The target is the flagellar hook protein FlgE from Methylophaga, possibly a single domain of it.

Target sequence: MSSISALQSAYQGIQNGVQRASQNSAELTKAAANGGDIISPSVALKQAELQVAVSARALEVTNDTLGTILDITV

Starting binder: SLEAQERFLIRQMAKLRATIRRHERFLRDNPDASDEALASAREMVKGGRRILRILRPALRRVRRALRRRRRAAQ

All structures and binding effects described here were predicted by computer, not measured.

## Round 1: positions 8 and 15

Two binder residues were replaced, F to K at position 8 and K to R at position 15. F8 had rested against the target's Y11 and Q15, and K15 against its V18. The pair was predicted to destabilize the complex severely, and no reliable binding arrangement emerged. Exchanging an aromatic ring for a charge beside Y11 is a plausible cause, though the two replacements were not separated.

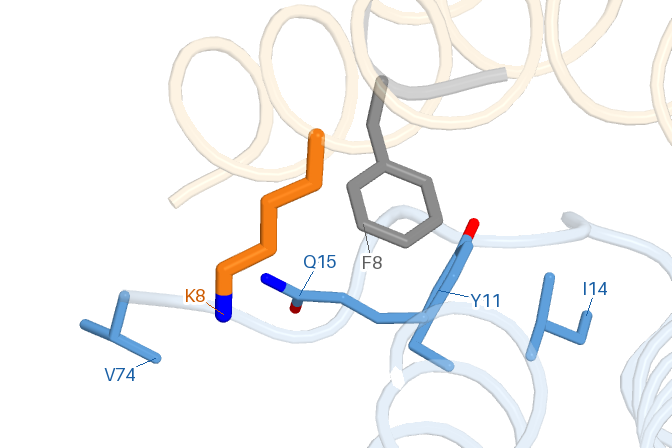
F to K at position 8 near target Y11, I14, Q15 and V74, with the old side chain gray, the new one orange and target residues blue. In every panel, a dashed line is a polar contact in that particular model; the text counts only contacts that most of the models share.

## Round 2: positions 1 and 22

The binder's S to Y at position 1 came with R to H at position 22. S1 had hydrogen-bonded through its backbone to target D71 and I72, and R22 had hydrogen-bonded to target S25. Predicted affinity was essentially unchanged, so the starting design stayed. The binder shifted, with Y1 against target L66 and H22 against S25. New contacts, including binder Q5 with target L59 and N63, may have offset the lost bonds.

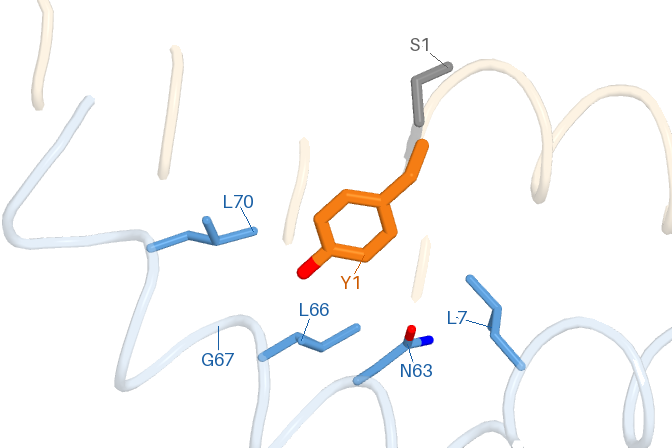
S to Y at position 1 near target L7, N63 and L66, with the old binder overlaid on the new pose.

## Round 3: position 55

L to E at position 55 altered a second-helix residue that lay against target I14. The variant was expected to be a far weaker binder and could not be placed with confidence. A carboxylate in this hydrophobic patch would probably lose its water without gaining a partner.

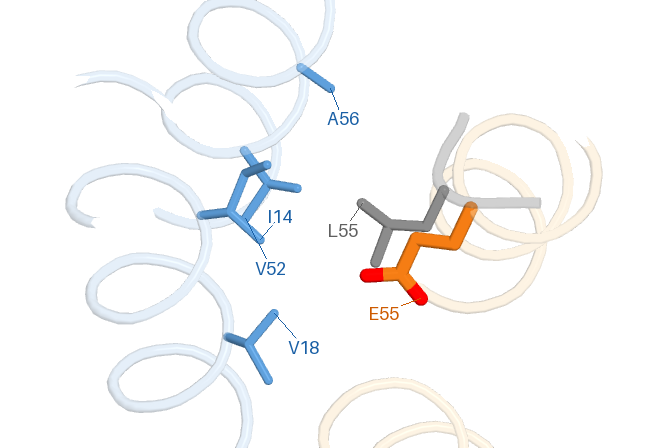
L to E at position 55, overlaid on the earlier pose near target I14, V18, V52 and A56.

## Round 4: position 4

Binder A4, which only grazed target V74, was the site of A to Y at position 4. The variant performed about as well as the start in silico and was not kept. Y4 met target T73 and V74 and hydrogen-bonded to the V74 backbone. However, binder Q5 lost V74 and binder I54 lost target A56, so gains and losses may have cancelled.

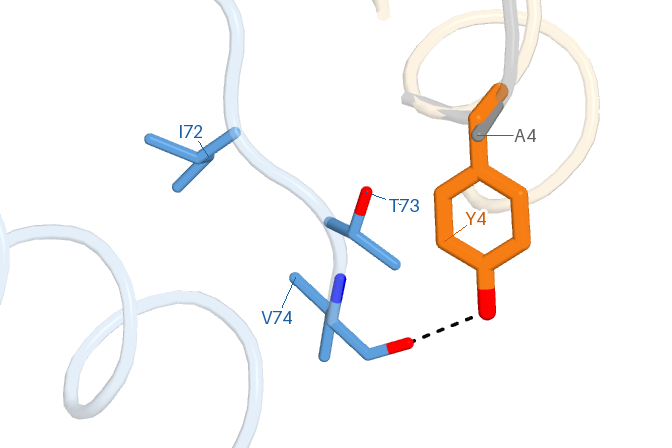
A to Y at position 4 beside target I72, T73 and V74.

## Round 5: position 47

G to S at position 47 added a side chain where the binder had hardly reached target E49. This was predicted to stabilize the complex, and the variant became the best design so far. S47 also only brushed E49, so the contacts do not explain the gain. Serine may have steadied the helix, since glycine favors flexibility.

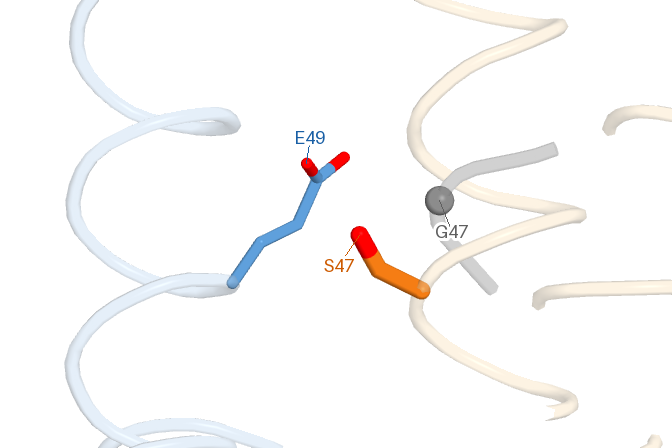
G to S at position 47 near target E49.

## Round 6: position 1

The replacement was S to H at position 1, where the binder's backbone had hydrogen-bonded to that of target I72. Predicted affinity was much lower. The binder shifted, H1 only skimmed target D71, and binder L2 and Q5 lost contacts with the target's C-terminal tail. That loosening may explain the drop. Tyrosine in round 2 had also come with a shift, but with more compensating contacts.

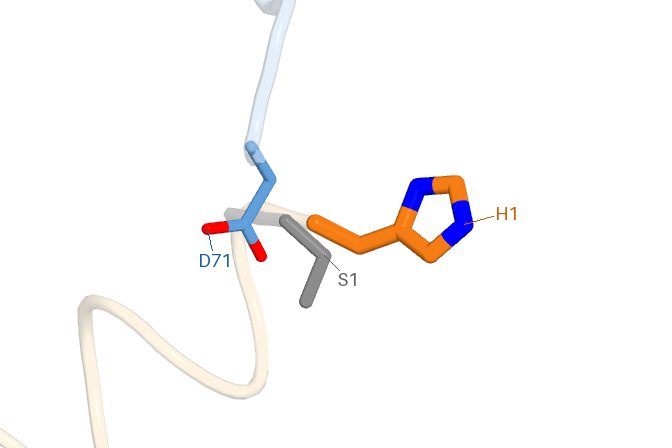
S to H at position 1 near target D71, with the old binder overlaid on the new pose.

## Round 7: position 5

Next came Q to Y at position 5. Binder Q5 had packed against target Y11, I72 and V74 while hydrogen-bonding to Y11 and the backbone of L70 and I72. The variant underperformed the best design so far in silico. In a shifted arrangement, Y5 touched target Y11 and L59 but made none of those bonds, and binder L2 let go of D71. The ring apparently could not tie the target's helix to its tail as the amide had.

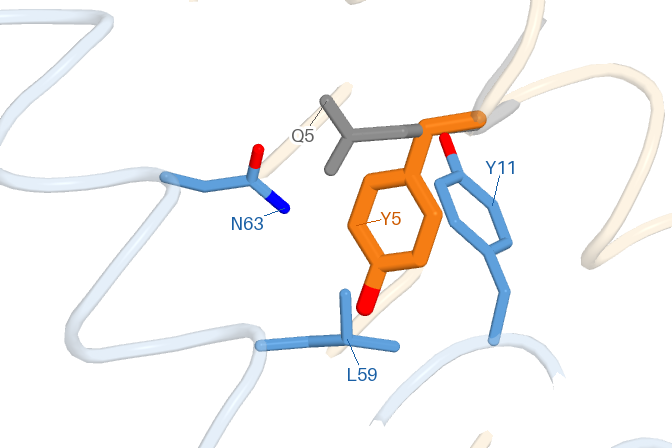
Q to Y at position 5 near target Y11, L59 and N63, with the old binder overlaid on the new pose.

## Round 8: position 8

F to Y at position 8 added a hydroxyl to the binder ring lying against target Y11 and Q15. A much weaker binder was predicted. Y8 kept both contacts, reached target V74, and hydrogen-bonded to Q15 and the Y11 backbone. Meanwhile, binder L2 lost packing with D71, and Q5 with V74. The extra bonds perhaps did not repay burying a polar group and disturbing the tail.

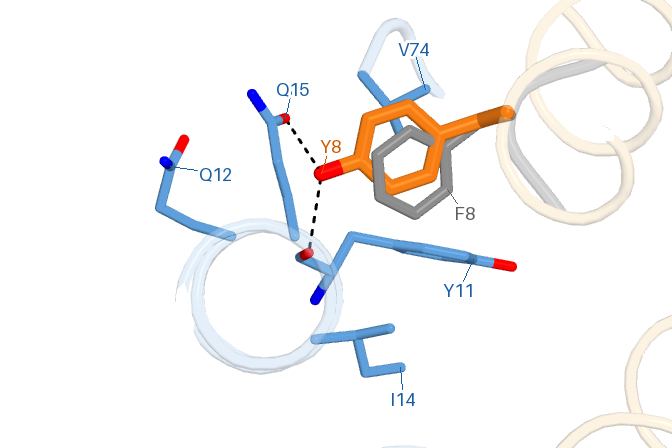
F to Y at position 8 among target Y11, Q15 and V74.

## Round 9: position 26

With F to V at position 26, the binder gave up a ring that had rested on target A32. Predicted affinity hardly moved, and the replacement was not retained. V26 made only glancing contact with target T29, suggesting that the ring contributed little at this end of the interface.

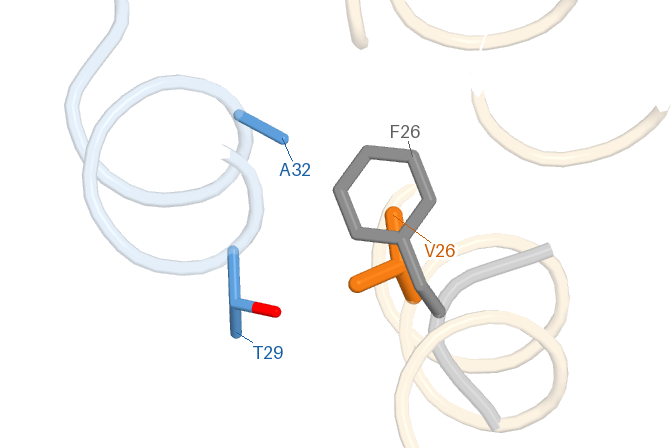
F to V at position 26 near target T29 and A32.

## Round 10: position 5

Q to N at position 5 shortened the binder side chain linking target Y11 with L70, I72 and V74. It was predicted to destabilize the complex greatly, leaving no dependable model of binding. Asparagine keeps the amide but is one carbon shorter, so reach probably matters as well as chemistry.

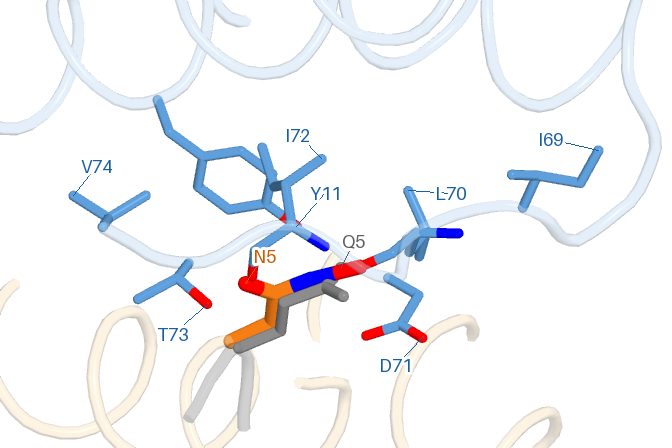
Q to N at position 5 near target Y11, L70, I72 and V74.

## Round 11: positions 8 and 43

Here F to Y at position 8 was combined with E to D at position 43. Binder F8 had touched target Y11 and Q15, and E43 had formed a salt bridge with target K46. Predicted affinity fell, though less than in round 8. Y8 made the same contacts as in that round, while D43 lost the bridge and scarcely touched target S42 and L45. The tyrosine was probably still the liability, but the contacts leave the milder drop unexplained.

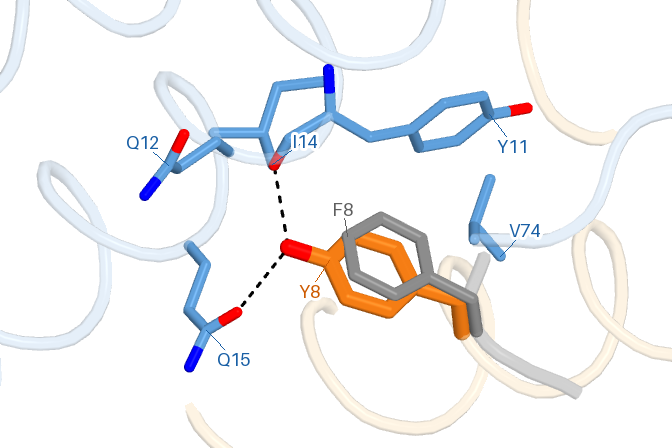
F to Y at position 8 beside target Y11, I14, Q15 and V74.

## Round 12: position 5

Q to I at position 5 put a branched hydrocarbon where the binder had hydrogen-bonded to target Y11, L70 and I72. The variant fell far short of the best design so far in silico, with no trustworthy placement. Together with tyrosine and asparagine, this suggested that the site needs both glutamine's length and its amide.

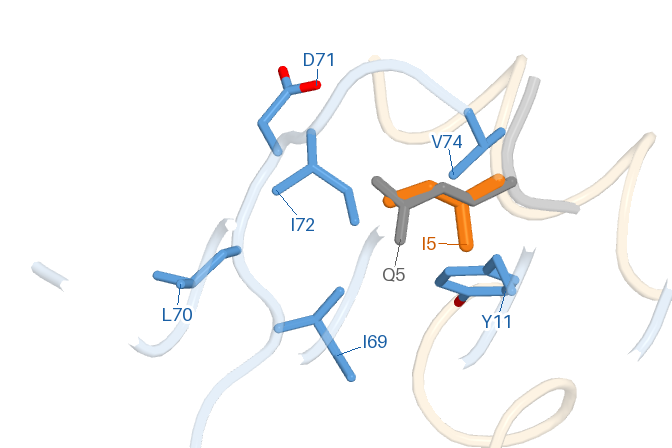
Q to I at position 5, overlaid on the earlier pose near target Y11, L70, I72 and V74.

## Round 13: position 2

Binder L2 had packed against target I69 and D71 and hydrogen-bonded through its backbone to D71. After L to E at position 2, the design was expected to bind more weakly. E2 merely brushed target L70. Lost hydrophobic contact and repulsion from D71 are both plausible reasons.

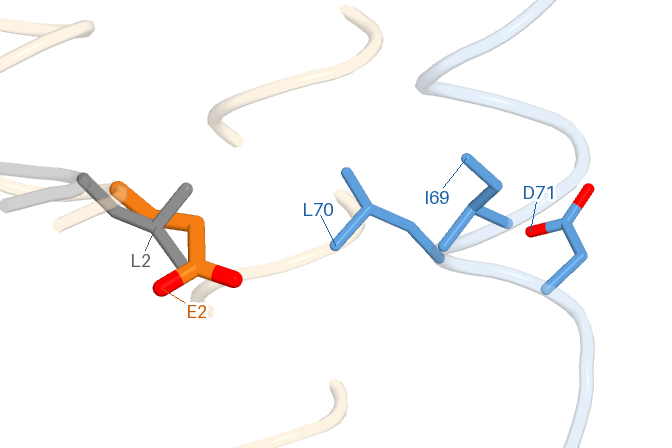
L to E at position 2 near target I69, L70 and D71.

## Round 14: positions 40 and 55

S to I at position 40 was paired with L to Y at position 55. Binder S40 had touched target L28, while L55 lay in light contact with target I14 and A56. Predicted affinity dropped sharply, and no convincing complex was obtained. Either larger side chain might have crowded the interface, but neither was tested alone.

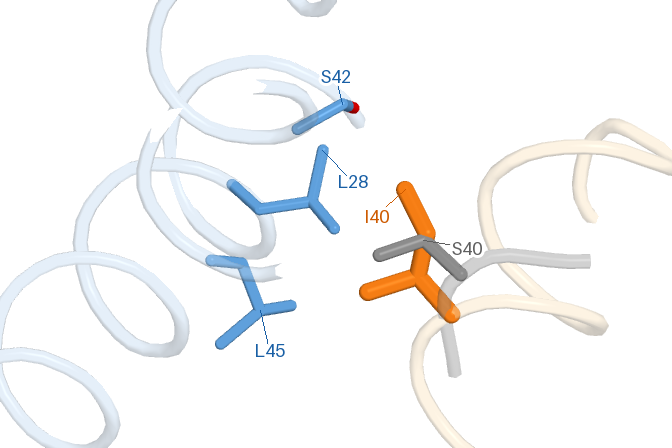
S to I at position 40 near target L28, S42 and L45.

## Round 15: position 22

R to M at position 22 removed the binder's charged group that had hydrogen-bonded to target S25. The modelled complex was about as stable as before, and arginine was retained. M22 only grazed target S25 and T29. As round 2 had hinted, this hydrogen bond seemed dispensable.

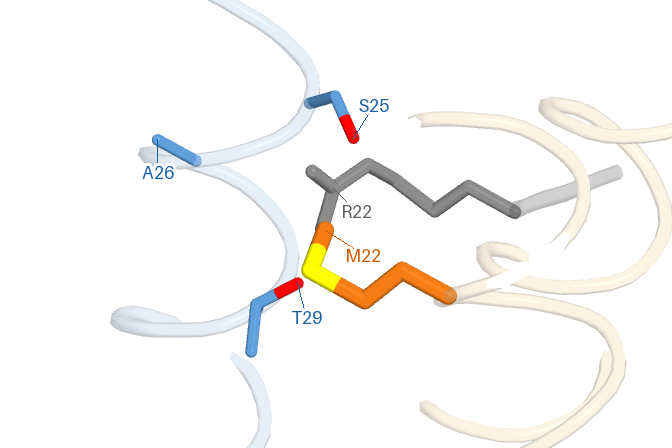
R to M at position 22 near target S25, A26 and T29.

## Round 16: positions 51 and 58

The binder received I to M at position 51 and A to I at position 58. I51 had packed against target V52, and A58 had hardly reached target L59. The pair outperformed the best design so far by a wide margin in silico, and both were carried forward. M51 contacted target E49 and V52, while I58 spanned A56, L59 and E60. Fuller packing along this target helix probably outweighed the loss of binder E43's salt bridge, though this round could not divide the credit.

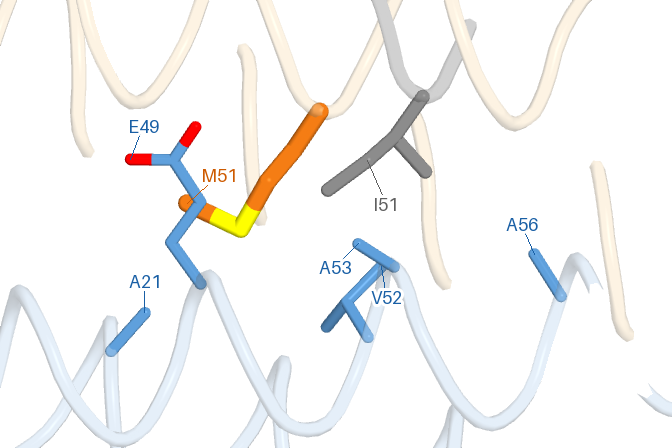
I to M at position 51 near target A21, E49 and V52.

## Round 17: position 44

M to A at position 44 trimmed a binder side chain that had leaned on target L45. Predicted affinity was higher, making this the best design so far. A44 barely met target L28 and L45, so new contacts at that position do not account for the gain. The small, helix-favoring residue may have let the surrounding surfaces settle together.

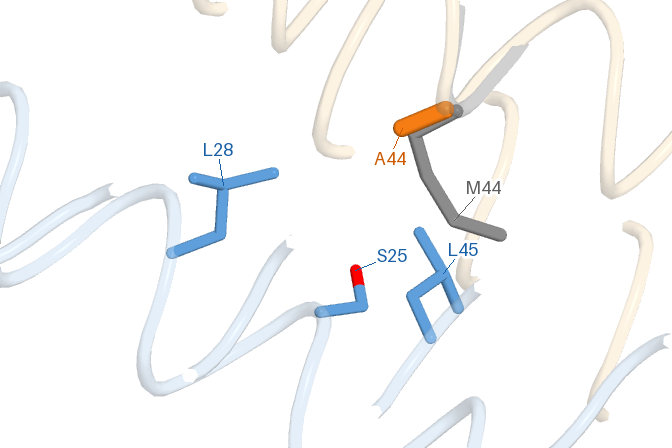
M to A at position 44 near target S25, L28 and L45.

## Round 18: position 51

M to I at position 51 restored the original binder residue where methionine now touched target A21, E49 and V52. This was predicted to destabilize the complex, so M51 stayed. I51 kept E49 and V52 but missed A21, and binder T19 and R22 lost contacts with target S25. The longer, unbranched methionine apparently bridged the two target helices better, which supported a contribution of its own.

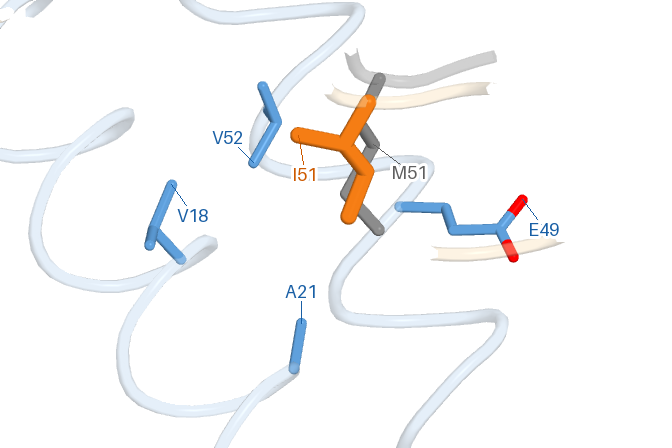
M to I at position 51 among target V18, A21, E49 and V52.

## What the predictions favor

The best design overall came from round 17 and was expected to be a far stronger binder than the start. It carried M to A at position 44, G to S at position 47, I to M at position 51 and A to I at position 58.

Final binder: SLEAQERFLIRQMAKLRATIRRHERFLRDNPDASDEALASAREAVKSGRRMLRILRPILRRVRRALRRRRRAAQ

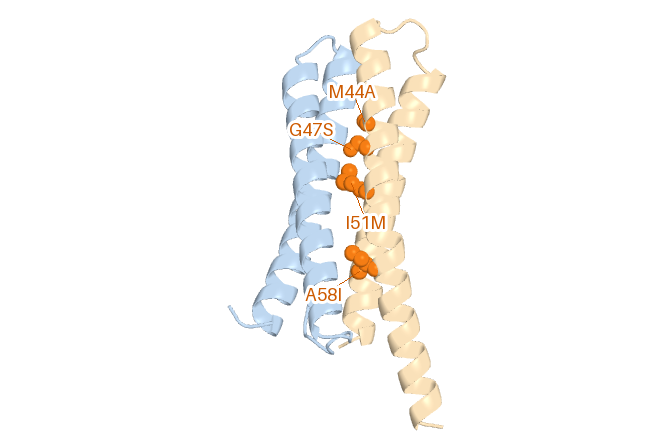
The final complex, with the target pale blue, the binder pale orange and side chains that differ from the start as orange spheres.

Around the target's Y11 and C-terminal tail, the predictions favor keeping the binder's original chemistry: serine at position 1, leucine at 2 against I69, glutamine at 5 for its hydrogen bonds, and phenylalanine at 8 against Y11 and Q15.

Along the binder's second helix, they favor nonpolar side chains matched to the available space: alanine at 44, methionine at 51 reaching target A21 and V52, and leucine at 55 against I14. Isoleucine at 58 packs well in the model, although it was never tested alone. Serine is preferred to glycine at 47, and in the final model it hydrogen-bonds to target E49.

Positions 4, 22 and 26 appear more forgiving. The predictions argue against acidic residues at 2 or 55, histidine at 1, tyrosine at 8, and any replacement at 5 that sacrifices glutamine's reach or its amide.